Designing a minibinder for an antibiotic biosynthesis monooxygenase

This site mixes aromatic rings and a methionine with positively charged side chains, spread over helices, strands and a loop. Covering oily groups releases water favorably, but covering charges costs energy unless they find partners, and a binder has to manage both at once.

The target is an antibiotic biosynthesis monooxygenase from the Terrabacteria group, possibly a single domain of it: MYTVMNRIEVTEGMAEGFEKGFSASMNATLPGVPGLLRSTLLRPAKPGQPYVSVMEFTDEDAFRAWMGSESFRAAHKGAAENPTTGASVVETFDTVTEIAG

The starting design is an 83-residue helical minibinder: GPPIETEAELQEALDELADLAAEGDVDGVIDRLDEAFEDAGTNIEFKLDILAKALYLAARAKKNRKRMLDRVFELAIKIFFNN

In silico complex, binder last:
Amino acid sequence: MYTVMNRIEVTEGMAEGFEKGFSASMNATLPGVPGLLRSTLLRPAKPGQPYVSVMEFTDEDAFRAWMGSESFRAAHKGAAENPTTGASVVETFDTVTEIAG
Amino acid sequence: GPPIETEAELQEALDELADLAAEGDVDGVIDRLDEAFEDAGTNIEFKLDILAKALYLAARAKKNRKRMLDRVFELAIKIFFNN
């Protein structure tokens, strides 16, 4: 499993608009993406922490395929025009251990 | 290079990428791709158009396909950062 975490700084006071817009984009573009197992938007539990978008793919090839897809294009069209976000950091991971509960 | 601010300037950059790819000049494609991506500035739609063209060219490359694809995906990750 290949995990992608996008840590997103959201401007104070913009949380509700960010959550609505980001969730709408997820719902519009992600269902049916090949190899996408789960996508989750996480609200920080403490002030000063970033939001985190977590995407879980079957493998890195599935993630690369998504970045080359119309789903990716649609999700990011107009992203630079959204003033509700600050800096973001993308990190990628291979799963070492997974325990189902 | 100079800013890419119009559809005509974008098309010129796309045509240059195609010409370099047709010559088999992978180093040239990568250099021009990097330059065009930066020259598009904050215009995400232009950046997406540039990446789409580079993906198209990479899929048809007879050699160095992986190098071209790797660079395209490195740049795509930068769109997550709104760069």
């Amino acid at each position: 499993m290949y995990t992608v975490m996008n840590r997103i700084e959201v401007t104070e006071g913009m949380a509700e608009g960010f959550e609505k817009g980001f969730s709408a984009s997820m719902n519009a573009t992600l269902p049916g993406v090949p190899g996408l197992l789960r996508s989750t938007l996480l609200r920080p539990a403490k002030p000063g922490q970033p939001y985190v978008s977590v995407m879980e793919f079957t493998d890195e090839d599935a993630f690369r395929a998504w970045m080359g897809s119309e789903s990716f294009r649609a999700a990011h069209k107009g992203a630079a025009e959204n003033p509700t976000t600050g800096a973001s950091v993308v990190e990628t991971f291979d799963t070492v251990t997974e325990i189902a509960g | 290079g100079p800013p890419i601010e119009t559809e005509a300037e974008l098309q010129e950059a796309l045509d240059e990428l195609a010409d370099l790819a047709a010559e088999g000049d992978v180093d040239g494609v990568i250099d021009r791709l990097d330059e065009a991506f930066e020259d598009a500035g904050t215009n995400i739609e232009f950046k997406l158009d540039i990446l789409a063209k580079a993906l198209y060219l990479a899929a048809r490359a007879k050699k160095n396909r992986k190098r071209m694809l790797d660079r395209v995906f490195e740049l795509a990750i930068k769109i997550f950062f709104n760069n």

All structures and effects on binding here are computed, and none has been tested by experiment. Each candidate is compared with the parent sequence, the best design up to that point. Replacements always refer to the binder, which initially meets the target through helices 3 and 4.

What happens with D70Q/I77Y, both in helix 4?

Result: The candidate is predicted to bind more weakly, and the model cannot place it reliably. In the parent sequence, D70 forms a salt bridge with target R64, and I77 rests against target M67 and V90. Glutamine gives up the charge and tyrosine brings bulk and a hydroxyl to an oily patch, so either could be responsible.

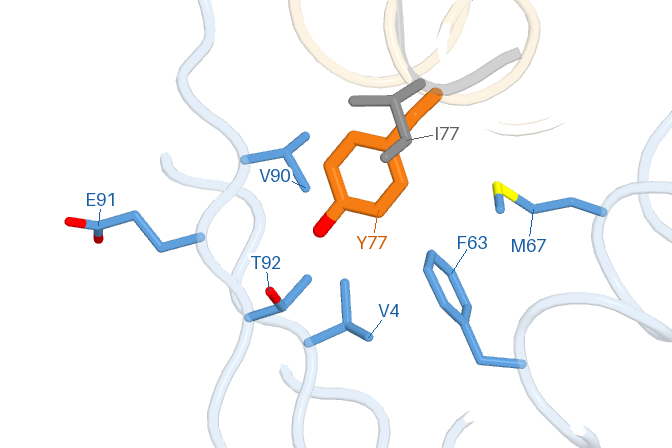
I77Y near target F63, M67 and V90, with the candidate laid onto the parent pose; the old side chain is gray, the new one orange and the target blue. The close-ups each come from a single predicted structure, whose polar contacts are dashed; the text counts only contacts that most of the models share.

How does L48Y/N82T, in helix 3 and the tail, fare?

Result: Predicted affinity is lower, with no dependable pose. Binder L48 lies against target F72 and R73, with a backbone hydrogen bond to the latter, while binder N82 only grazes target A79. A tyrosine ring may crowd the leucine's space, though its effect is not isolated.

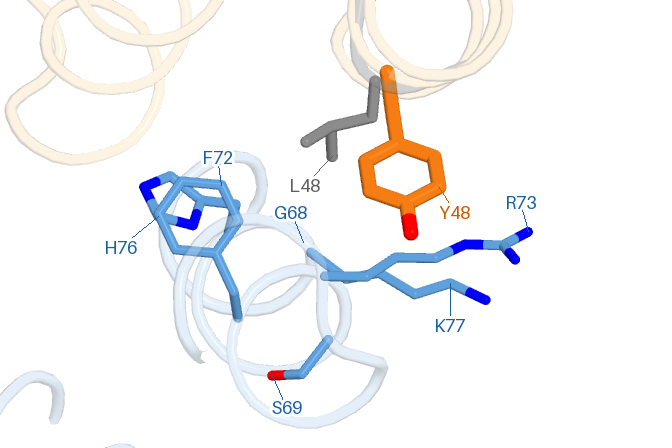
L48Y beside target F72, R73, H76 and K77.

What about E45K/I79V, in helices 3 and 4?

Result: This is expected to be a weaker binder, and its placement is uncertain. Binder E45 sits against target K77, so lysine could set like charges side by side. Valine also shortens binder I79, which touches target F72 and H76.

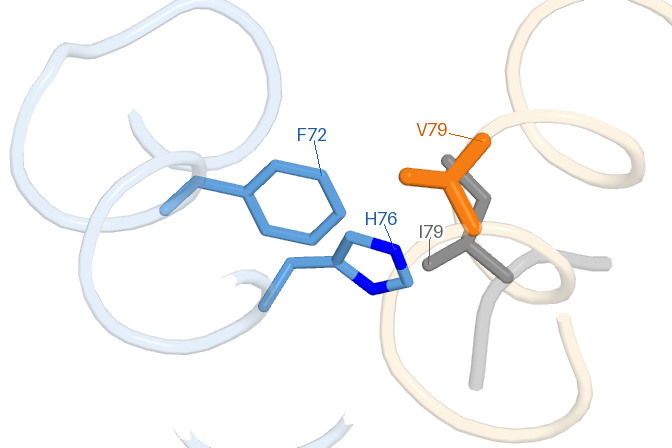
I79V with target F72 and H76.

What does A76G/I79V do in helix 4?

Result: It is inferior by the score and finds no convincing pose. Binder A76 contacts target M67, and binder I79 contacts target F72 and H76. Both replacements remove nonpolar surface, and glycine may also loosen the helix.

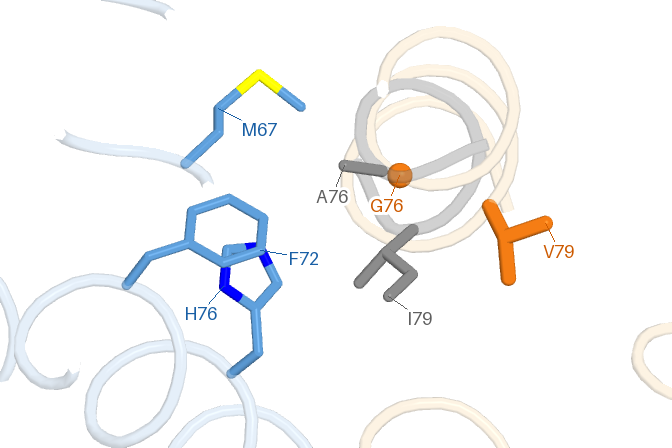
A76G and I79V near target M67, F72 and H76.

How does F73Y/A76G, also in helix 4, compare?

Result: Weaker binding is predicted, again without a reliable pose. Binder F73 lies on target R64 and M67, and binder A76 shares that methionine. An added hydroxyl could be costly to bury, but the glycine is an equally possible cause.

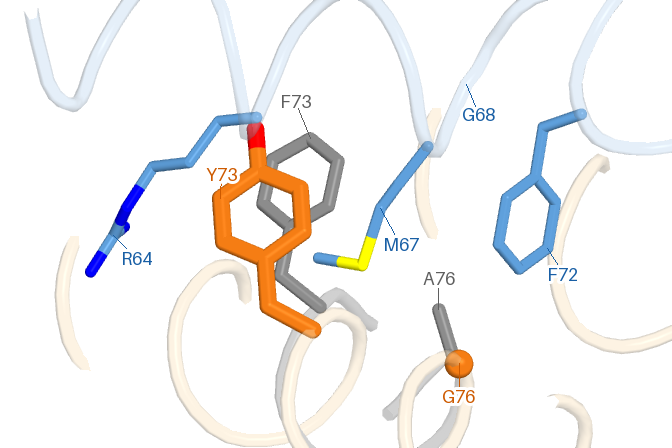
F73Y and A76G near target R64, M67, G68 and F72.

What follows from L48Q/F81N, in helices 3 and 4?

Result: The candidate has lower predicted affinity and no well-defined position. In the parent sequence, L48 covers target F72 and R73, and F81 covers target strand residues S88, V89 and V90. Polar amides probably make poor substitutes for these hydrophobic side chains.

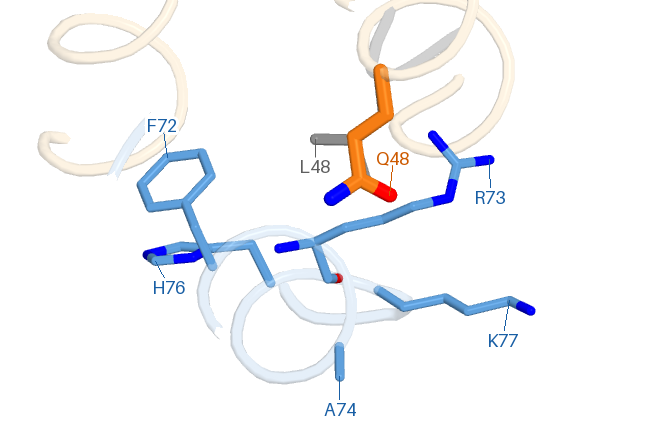
L48Q near target F72, R73 and K77, with the candidate laid onto the parent pose.

What is the effect of D49Q/I77F, in the same two helices?

Result: The model expects a weaker binder and cannot settle on a pose. Neutral glutamine cannot reproduce the salt bridge from binder D49 to target R73. Phenylalanine keeps binder position 77 oily, but may fit target M67 and V90 less well than isoleucine.

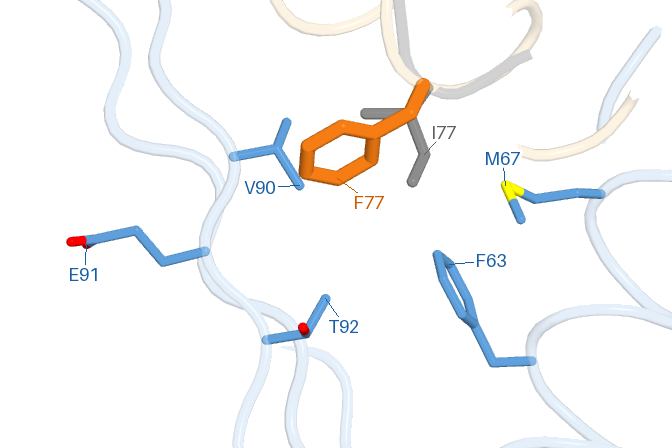
I77F near target F63, M67 and V90, with the candidate laid onto the parent pose.

How does L55A/I79L, in helices 3 and 4, turn out?

Result: It is predicted to bind more weakly, with its placement in doubt. Alanine shortens binder L55, which reaches target G68, and leucine moves the branch of binder I79 beside target F72 and H76. Either could spoil a close fit.

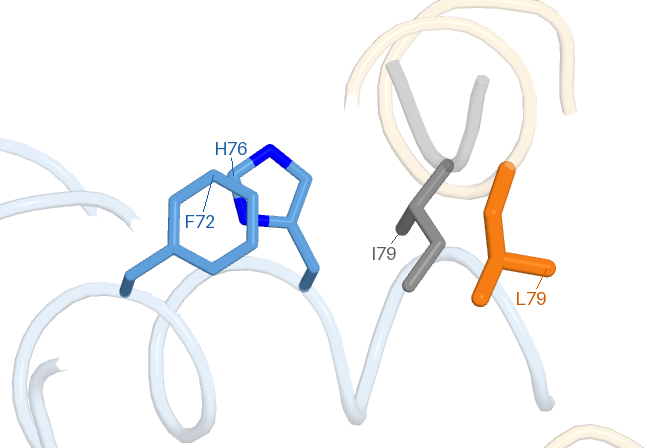
I79L beside target F72 and H76.

What does A61G, in a loop, do alone?

Result: This candidate is inferior by the score and has no trustworthy pose. Binder A61 makes no lasting contact with the target, so contacts do not explain the loss. The starting pose may simply be easy to upset, which is a reason to read the preceding losses cautiously.

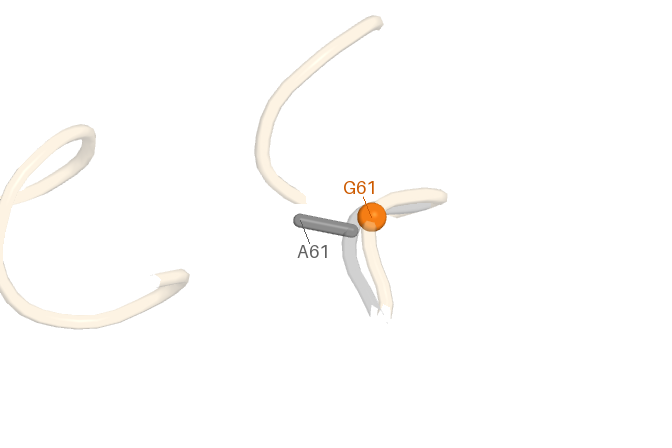
A61G, with no target residue near enough to draw.

What does L69K, in helix 4, do alone?

Result: The candidate is predicted to bind much more tightly and becomes the parent sequence. Binder L69 has no lasting target contact, and the lysine merely brushes target R64, but the whole pose shifts. Binder E45 gains salt bridges with target R73 and K77, and binder I44 settles against that K77. Meanwhile, binder L55, A76 and I79 lose their packing against target G68, M67 and H76, respectively.

The benefit appears to be indirect, coming from a pose that pairs charges better. The lysine's own contact does not explain why the binder moves.

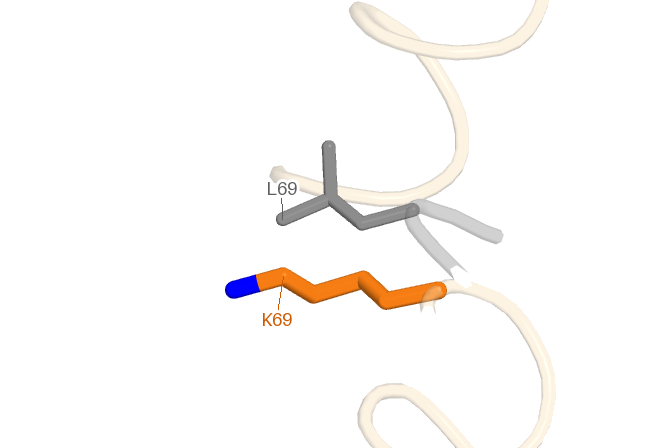
L69K, with no target residue near enough to draw.

What comes of L48N/K69R, in helices 3 and 4?

Result: Predicted affinity is far lower, and no reliable pose remains. Asparagine puts a small polar group where binder L48 covers target F72 and R73. Arginine keeps the charge of binder K69, at the fringe of target R64, but changes its shape. The lost leucine is a plausible cause, though the two effects cannot be separated.

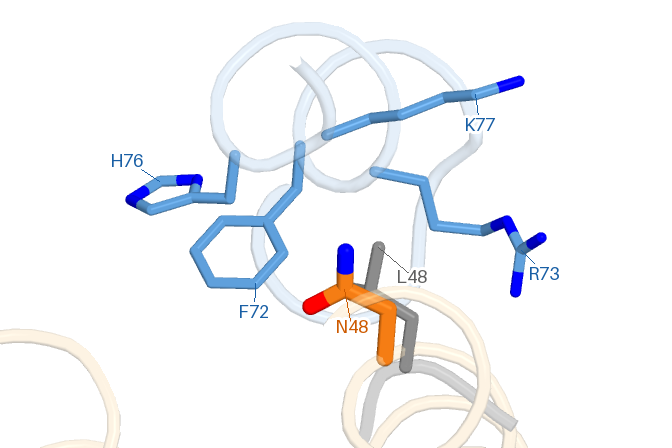
L48N near target F72, R73, H76 and K77.

How does L48F/F73W, in the same helices, compare?

Result: A much weaker binder is expected, with no credible placement. Both replacements enlarge side chains already resting on the target: binder L48 on target F72 and R73, and binder F73 on target R64 and M67. Shape may matter here as well as hydrophobicity.

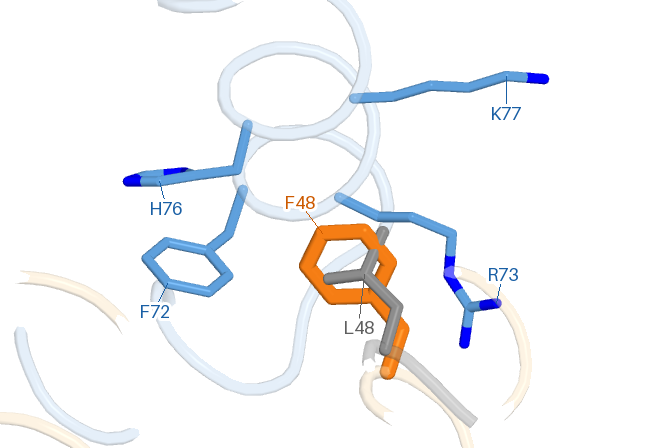
L48F near target F72, R73, H76 and K77.

What about V29F/N82S, in helix 2 and the tail?

Result: The pair is superior by the score, and both replacements are carried forward. Neither valine nor phenylalanine at binder position 29 holds a target contact. Binder N82, which in the parent pose has a backbone hydrogen bond with target S88, becomes a serine that only skims it. These contacts do not account for the gain.

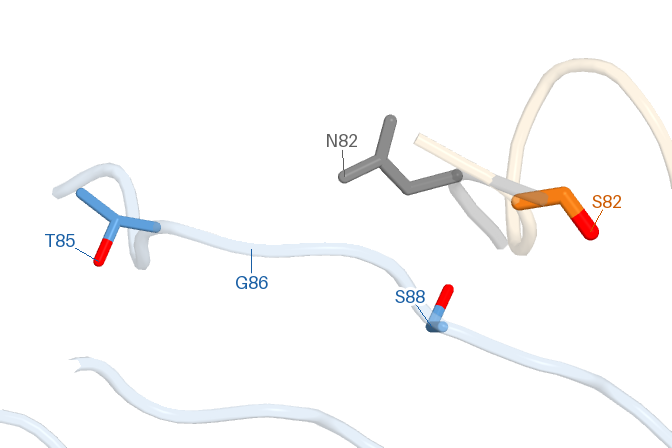
N82S near target T85, G86 and S88.

What happens with A52D/L55I, both in helix 3?

Result: Tighter binding is predicted, and this becomes the parent sequence. Binder A52 hardly reaches target R73, whereas aspartate forms a salt bridge with it, joining binder E45 and D49 around that arginine. Binder I55, like the leucine before it, only brushes target M67 and G68. The new charge pair is the likelier explanation, although it is not tested alone.

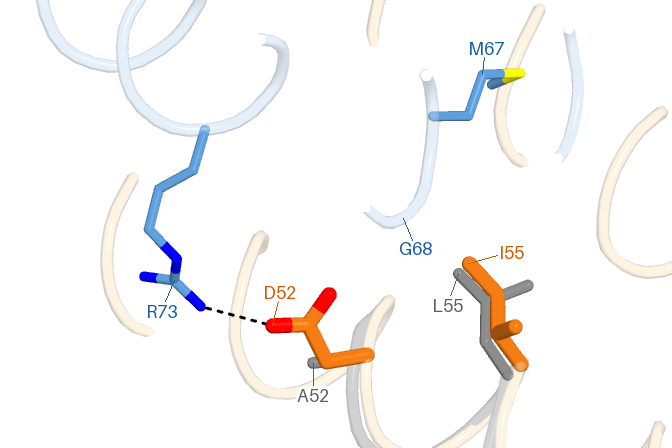
A52D and L55I near target M67, G68 and R73.

How does F80Y/N83V, in helix 4 and the tail, fare?

Result: The candidate is expected to be a weaker binder. Tyrosine keeps the contact of binder F80 with target F72 but loses both its packing and its backbone hydrogen bond with target H76. Valine gives up the hydrogen bonding from binder N83 to the backbone of target T85 and G86, and finds no stable contact instead.

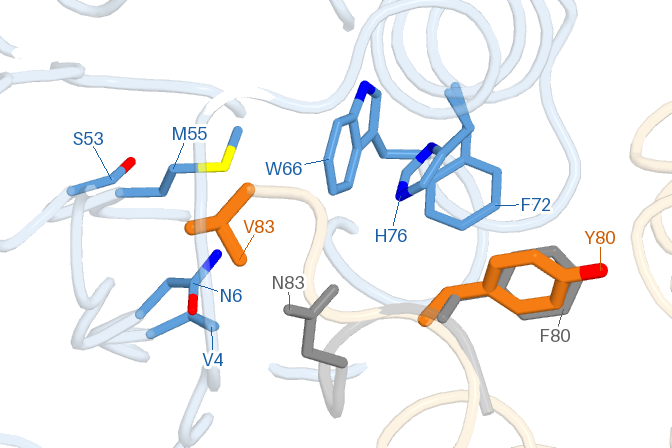
F80Y and N83V with target N6, W66, F72 and H76, with the parent binder laid onto the candidate's pose.

What does N83F, at the end of the tail, do alone?

Result: Predicted affinity is essentially unchanged, and the parent sequence stays. The binder trades hydrogen bonding with target T85 and G86 for a ring resting on target S88. The two may be of similar value.

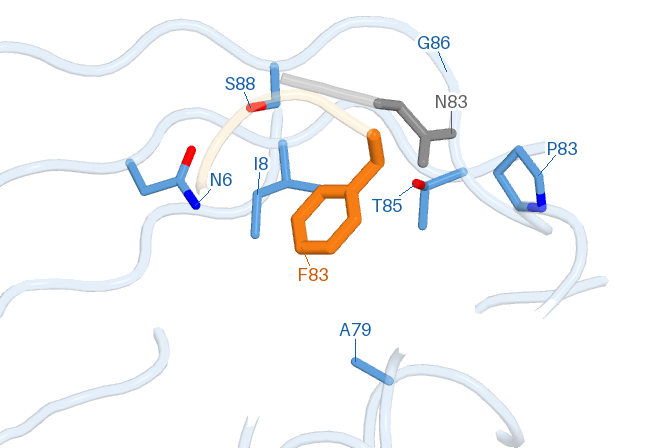
N83F near target T85, G86 and S88.

And N83S, at the same position?

Result: It is about level by the score, so binder N83 is retained. Serine also gives up that hydrogen bonding and lies against target A87. Since both a large and a small side chain are tolerated, F80Y looks the likelier source of the loss in F80Y/N83V, though valine itself is not tested alone.

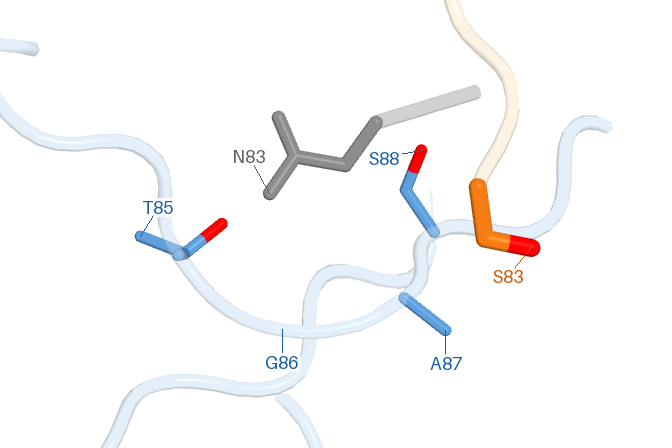
N83S near target T85, G86, A87 and S88.

What follows from E45D/L51H, both in helix 3?

Result: This pair is predicted to bind more weakly. Binder E45 bridges target R73 and K77 and packs against the lysine, while the shorter aspartate keeps only the K77 salt bridge. Histidine preserves the contact of binder L51 with target F72 and adds a hydrogen bond to the backbone of target M67. Lost reach, a polar ring in an oily spot, or both may outweigh that bond.

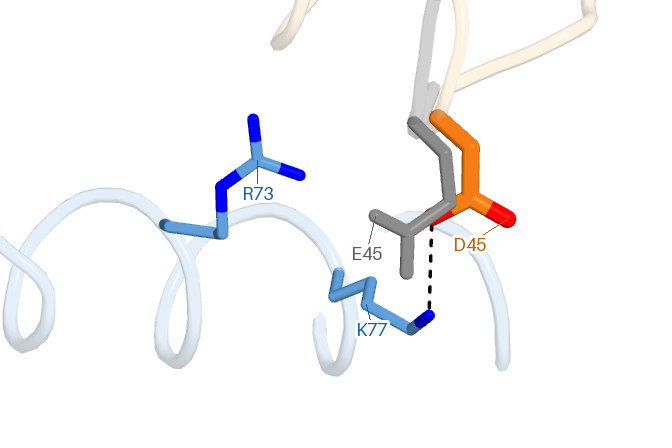
E45D with target R73 and K77.

What is the effect of F73K, in helix 4?

Result: Predicted affinity is much lower. Binder F73 lies across target R64 and M67. The lysine hydrogen-bonds to target Y2, pairs with target E60 and packs against target E60, F63 and M67, but brings its charge close to target R64.

Elsewhere, binder K69 pairs with target D61 while also nearing target R64, and binder I55 gains packing on target M67. Binder I44 and I77 lose their hold on target K77 and M67, respectively. Repulsion and lost hydrophobic packing probably cost more than the new contacts return.

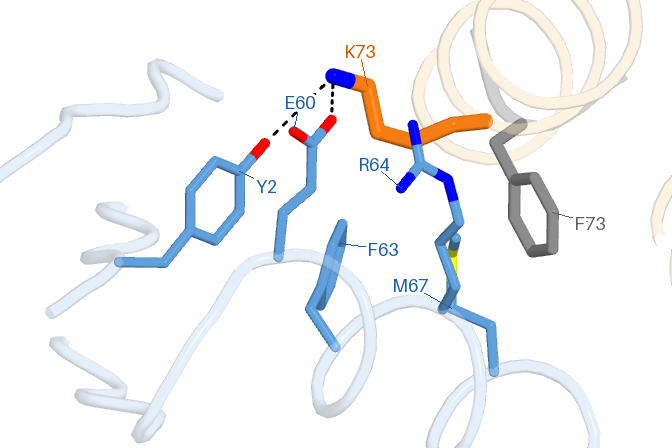
F73K among target Y2, E60, F63, R64 and M67.

The best design overall carries V29F/A52D/L55I/L69K/N82S. It is predicted to bind much more tightly than the starting design, and its interface is modeled with confidence.

Its sequence is: GPPIETEAELQEALDELADLAAEGDVDGFIDRLDEAFEDAGTNIEFKLDILDKAIYLAARAKKNRKRMKDRVFELAIKIFFSN

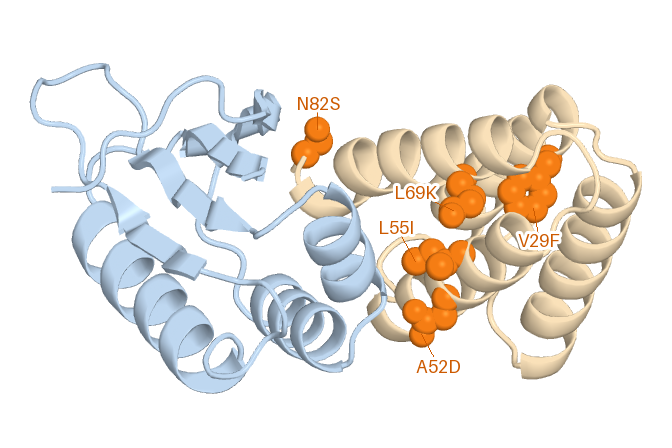
The final complex, with the target pale blue, the binder pale orange and side chains that differ from the start shown as orange spheres.

For this target, the predictions favor acidic side chains facing its positive charges. Binder E45, D49 and D52 surround target R73, with glutamate long enough to reach target K77 too, and binder D70 pairs with target R64.

They also favor well-fitted hydrophobic side chains. From binder helix 3, I44 meets target K77 and A80, and L48 and L51 cover target F72. From binder helix 4, F73 lies on target R64 and M67, I77 on target F63, M67 and V90, F80 on target F72 and H76, and F81 on target W66, F72 and V90. Lysine at binder position 69 is favored over leucine, apparently through the pose, while position 83 tolerates varied side chains.

The clearest thing to avoid is lysine in place of binder F73, beside target R64. The predictions also lean against polar or bulkier replacements in the hydrophobic patch, especially at binder L48, and against removing or shortening the acidic side chains, although that evidence comes from paired replacements.